Side-chain swaps in a nanobody against a bacterial RraB domain protein

Target, a bacterial regulator of ribonuclease activity B (RraB) domain-containing protein: MISLQSLHDLFENMRSAPQVDVSARLLWGYFFFGETSEPLELLAEELERLGYTVVRLELTDDEFSYVLHVELIEHHTPQSLFDRNSELEALAAVHEGISYDGMDVGPVS

Starting nanobody: QVQLQESGGGLVQAGGSLRLSCAVSGITSIVAVAYWYRQAPGKQRELVAIILLSLTTDYADSAKGRFTISRDNTKNTVYLQMDNLKPEDTAVYYCNAADTSGSYWGQGTQVTVSS

The site was largely helical, comprising the target's Glu46, Arg49, Leu50 and a stretch from Asp83 to Val94, plus Met1 in a loop. Numbering is sequential along each chain and follows no antibody scheme. All structures and binding effects were computed, and none was measured. Each round altered the parent sequence, meaning the best nanobody so far.

The first round combined L52T, S54T, D99T and T100R. In CDR2, Leu52 lay against the target's Leu50, Glu87 and Leu91, and Ser54 hydrogen-bonded to target Arg84 and Glu87. In CDR3, Asp99 grazed target Ala90, and Thr100 rested on target Met1 and Ser86. Introducing these swaps lowered predicted affinity. The variant could not be placed reliably, and no single swap could be blamed.

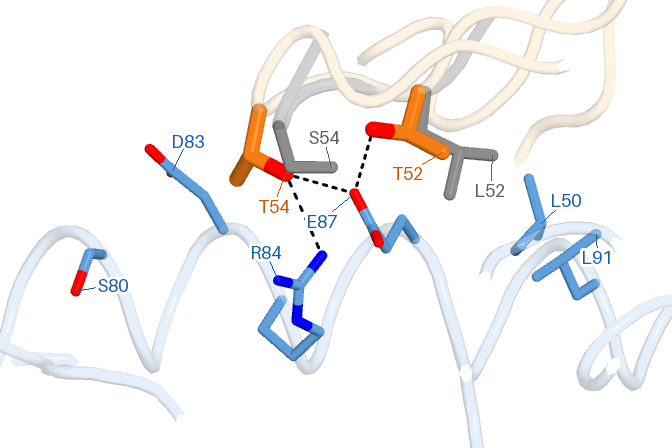
S54T and L52T near target Leu50, Arg84, Glu87 and Leu91, with old side chains gray, new ones orange and target residues blue. Dashes in these pictures mark polar contacts in a single prediction; some don't hold up in repeat predictions, and the text doesn't count them.

The next round changed Leu52, Ser54 and Thr100 again, along with Ala98, which brushed target Ala90, through L52R, S54D, A98G and T100G. Put simply, the binder was predicted to stick less tightly. Its position was uncertain; Asp54 may have been repelled by target Glu87, among other possible causes.

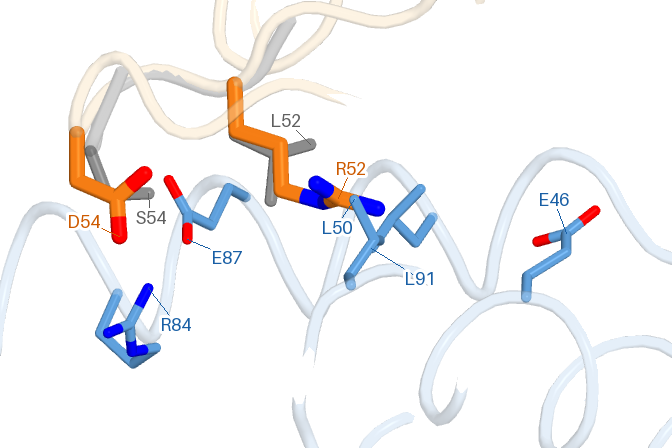
S54D and L52R overlaid on the parent's pose, near target Leu50, Arg84 and Glu87.

Y35N replaced a CDR1 tyrosine that only skimmed the target's Leu91 and Val94. With this swap, modelled binding weakened. No dependable pose emerged, perhaps because a short polar amide poorly suited two nonpolar neighbours.

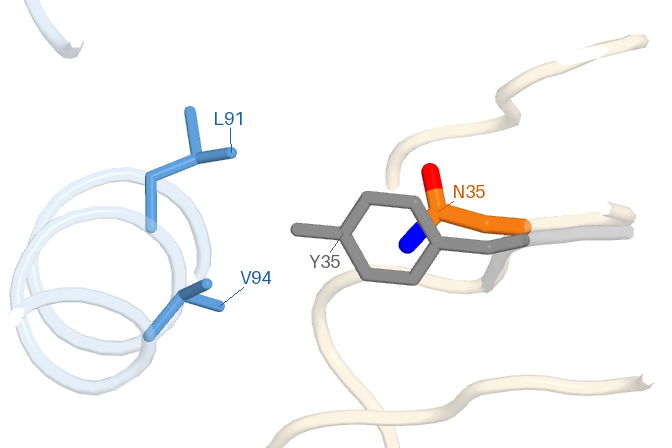
Y35N beside target Leu91 and Val94.

L52Y and S54R enlarged two residues that both contacted target Glu87. Predicted binding by this variant trailed that of the parent sequence. Its placement was unresolved, and either bulky side chain might have crowded the helix.

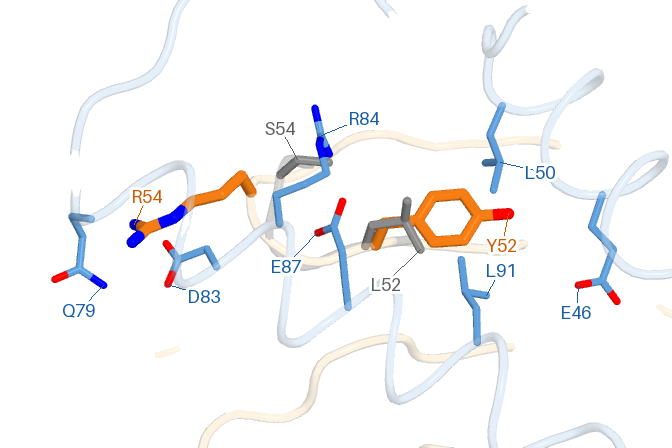
L52Y and S54R overlaid on the parent's pose, near target Leu50, Arg84, Glu87 and Leu91.

S54T alone added a methyl group to the serine bonded to target Arg84 and Glu87. Introducing it lowered computed affinity. Threonine retains a hydroxyl, and with no trustworthy pose, the contacts offered no explanation.

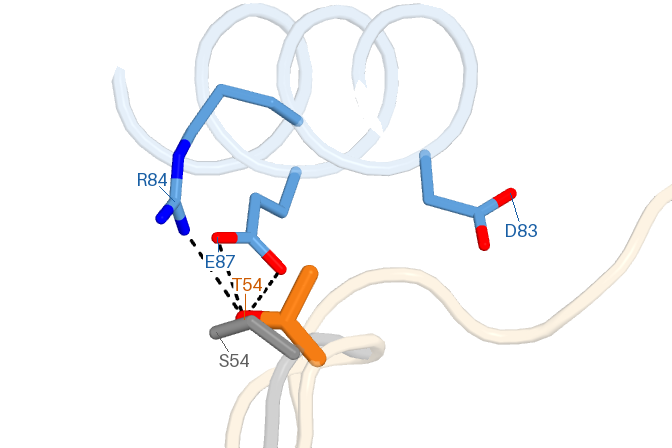
S54T beside target Asp83, Arg84 and Glu87.

L52R alone replaced the leucine lying across target Leu50, Glu87 and Leu91. The nanobody was expected to hold the target less tightly. No convincing complex was obtained. Although target glutamates lay nearby, burying a charge against two leucines probably cost more than any attraction repaid.

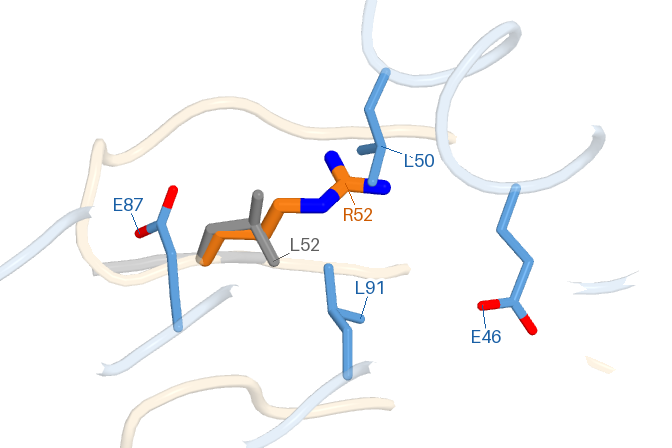
L52R overlaid on the parent's pose, near target Glu46, Leu50, Glu87 and Leu91.

Y35M and L52K changed two residues bordering target Leu91, the tyrosine loosely and the leucine closely. With the pair, predicted binding weakened. The pose was indeterminate. Lysine may have shared arginine's difficulty, so methionine at 35 could not be judged.

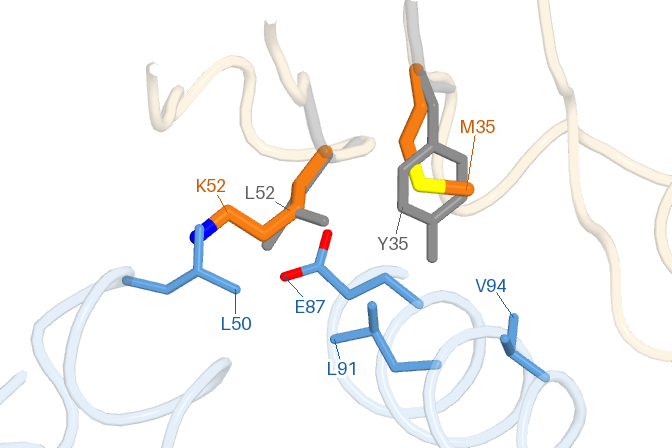
L52K and Y35M overlaid on the parent's pose, near target Leu50, Leu91 and Val94.

A32G and S54P altered a CDR1 alanine at the fringe of target Ser86, Glu87 and Ala90, and the hydrogen-bonding serine. Modelled binding fell short of the parent's. No clear arrangement was found. Proline lacks both a hydroxyl and a backbone NH, which plausibly cost bonds to target Glu87, although the glycine may also have mattered.

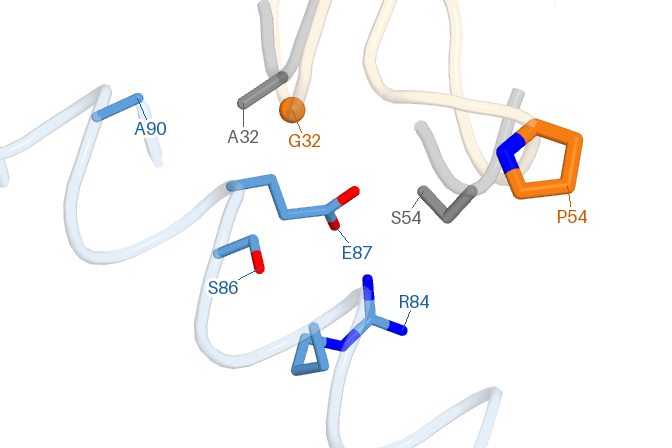
S54P and A32G overlaid on the parent's pose, near target Arg84, Ser86, Glu87 and Ala90.

L52R returned alongside D58E, which lengthened an aspartate salt-bridged to target Arg49. Introducing both reduced predicted affinity. The variant lacked a credible pose, but so had L52R alone, leaving the glutamate's effect unknown.

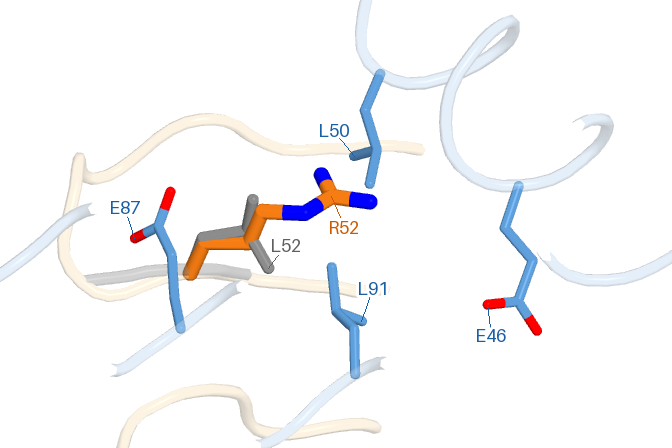
L52R overlaid on the parent's pose, near target Glu46, Leu50, Glu87 and Leu91.

Y35I revisited the tyrosine in slight contact with target Leu91 and Val94. Put simply, the binder was predicted to stick far more tightly, and it became the parent sequence. Ile35 nestled against target Val94, Ala98 settled onto target Ala90, and framework Asp61 gained a salt bridge to target Arg49. Less favorably, the binder's Lys64 approached that like-charged arginine, and Leu52 lost contact with target Leu91. A compact hydrophobic side chain apparently let the whole nanobody seat better than tyrosine or asparagine had.

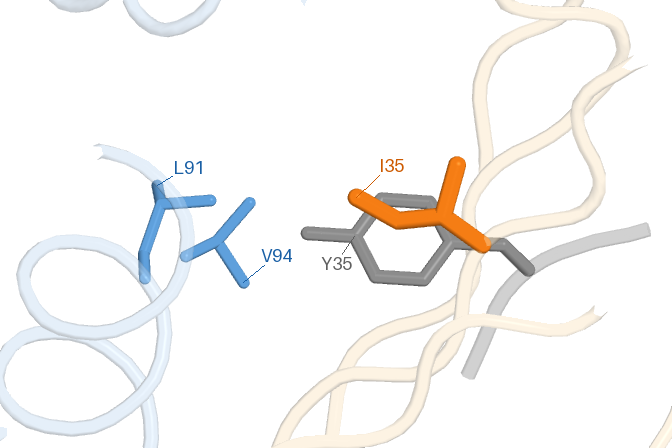
Y35I beside target Leu91 and Val94.

T56N and G102A came next. In the new parent, Thr56 only grazed target Leu50, as Gly102 did target Ala93. With these swaps, computed binding improved, and both were carried forward. Asn56 lay against target Leu50 and hydrogen-bonded to its backbone, while Ala102 remained peripheral. The amide's reach was the likelier cause, although neither swap was tested alone.

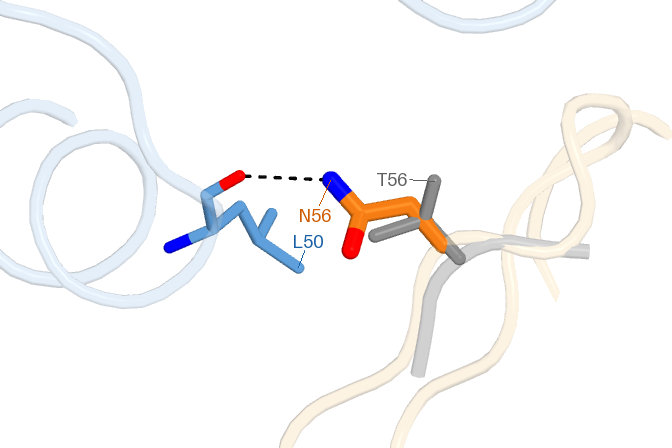
T56N beside target Leu50.

L52R was then paired with A102G, replacing the leucine on target Leu50 and Glu87 and the alanine near target Ala93. Predicted binding lagged far behind that of the parent sequence. The complex was poorly defined, consistent with arginine remaining unsuitable at 52, though the glycine may have contributed.

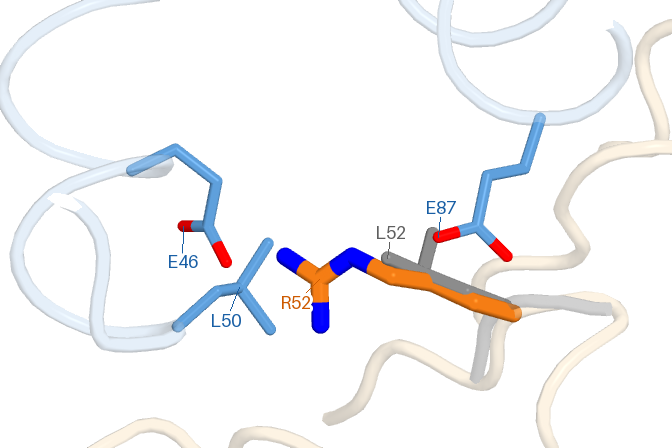
L52R overlaid on the parent's pose, near target Glu46, Leu50 and Glu87.

I35Y, L52I, N56T and A102G changed residues facing target Val94, Leu50, Glu87 and, loosely, Ala93. Introducing them sharply lowered predicted affinity. No reliable pose remained. The variant amounted to the starting sequence plus L52I, so undoing the earlier gains probably explained much of the drop, and isoleucine showed no sign of compensating.

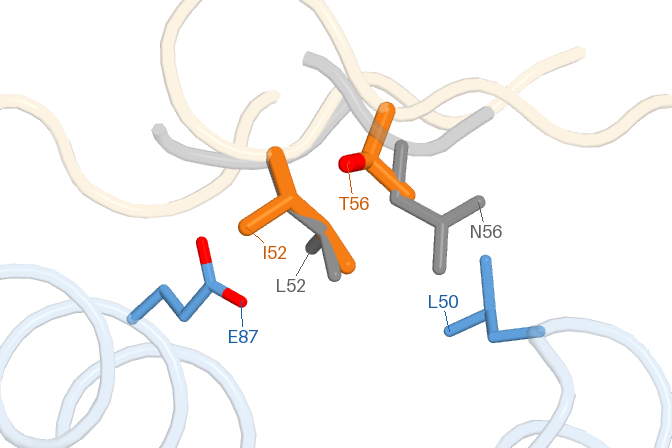
L52I and N56T overlaid on the parent's pose, near target Leu50 and Glu87.

Another round combined I30P, L52M, S54T and L55D. Ile30 and Leu55 had no lasting target contact, Leu52 rested on target Leu50 and Glu87, and Ser54 now hydrogen-bonded only to that glutamate. The binder was expected to stick more tightly, and all four swaps entered the parent sequence. Met52 kept the leucine's contacts and also reached target Leu91, plausibly through its flexible nonpolar chain. Thr54 kept the bonds to target Glu87 and pressed against it, while Pro30 and Asp55 made no consistent contact. Credit could not be divided, but S54T had been unfavorable alone in the starting design, so its effect may have depended on the surrounding sequence.

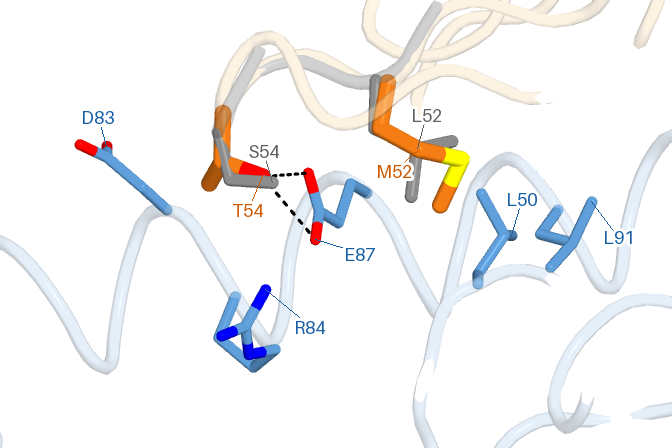
S54T and L52M near target Leu50, Arg84, Glu87 and Leu91.

L53F, N56H, Y59E and T100P followed. Leu53 lay on target Asp83, and its backbone bonded to target Glu87. Asn56 bonded to target Leu50, the Tyr59 backbone bonded to target Arg49, and Thr100 touched target Met1, Ser86 and Glu89. With this set, modelled binding weakened greatly. Phe53, Glu59 and Pro100 preserved their predecessors' contacts, but His56 lost the hydrogen bond and merely brushed target Leu50 and Arg84. The salt bridge from Asp61 to target Arg49 also disappeared. These two losses were plausible causes, though no swap was isolated.

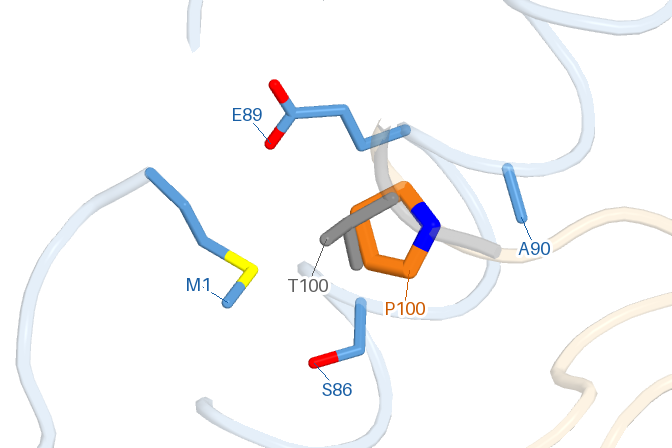
T100P near target Met1, Ser86, Glu89 and Ala90.

D99Y replaced an aspartate at the edge of target Ala90 and Ala93. Predicted binding by the variant trailed the parent's. Tyr99 only skimmed target Ala90, so the ring added no useful packing, but the contacts did little to explain the decline.

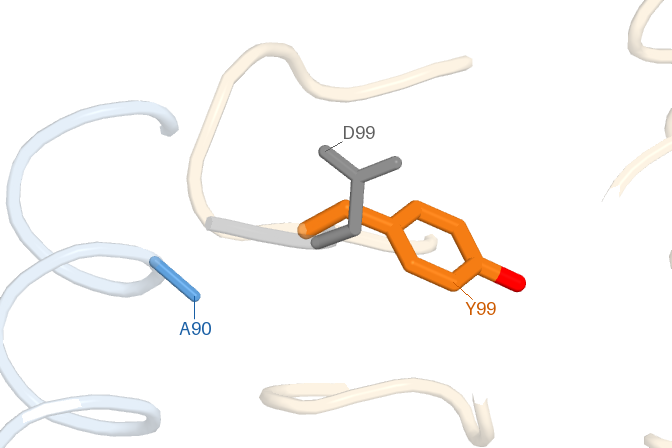
D99Y beside target Ala90.

I50T, L53T, S101D and S103L were introduced together. The binder's Ile50 lightly touched target Leu50 and Leu91, Leu53 contacted target Asp83 and Glu87, Ser101 grazed target Ala93, and Ser103 sat against target Val94. Computed affinity dropped steeply. The variant could not be positioned with confidence; lost nonpolar surface in CDR2 or crowding at target Val94 were both possible reasons.

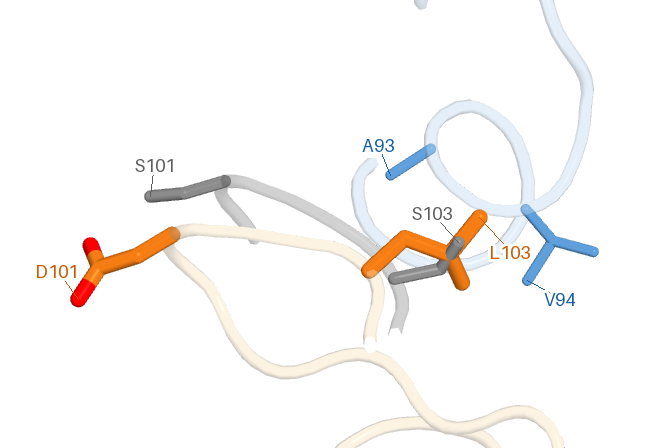
S103L and S101D overlaid on the parent's pose, near target Ala93 and Val94.

The best design overall carried I30P, Y35I, L52M, S54T, L55D, T56N and G102A. It was predicted to bind far better than the start, with a confidently modelled interface.

Final nanobody: QVQLQESGGGLVQAGGSLRLSCAVSGITSPVAVAIWYRQAPGKQRELVAIIMLTDNTDYADSAKGRFTISRDNTKNTVYLQMDNLKPEDTAVYYCNAADTSASYWGQGTQVTVSS

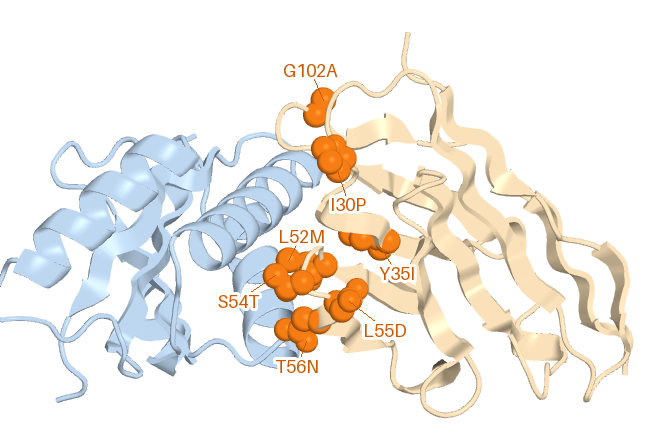
The final complex, with the target pale blue, the binder pale orange and side chains differing from the start as orange spheres.

The predictions favored nonpolar cover for the target's Leu50, Ala90, Leu91 and Val94. The clearest preference was for compact, hydrophobic isoleucine at binder position 35. Methionine or leucine suited 52, and Val33, Ala98 and Ser103 completed this surface, with Thr100 resting on target Met1, Ser86 and Glu89. Around it, the favored design held target Glu87 with the Leu53 backbone and a small hydroxyl residue at 54, and bonded Asn56 to the backbone of target Leu50. It met target Arg49 with the acidic Asp58 and Asp61 and the Tyr59 backbone.

The predictions argued against arginine at 52, asparagine or a return to tyrosine at 35, and tyrosine at 99. Lysine or tyrosine at 52, loss of the hydroxyl at 54 and histidine at 56 were also disfavored, but only in combination with other swaps. Threonine at 54 appeared in the best design yet was unfavorable alone in the starting one, so it is best judged together with its neighbours.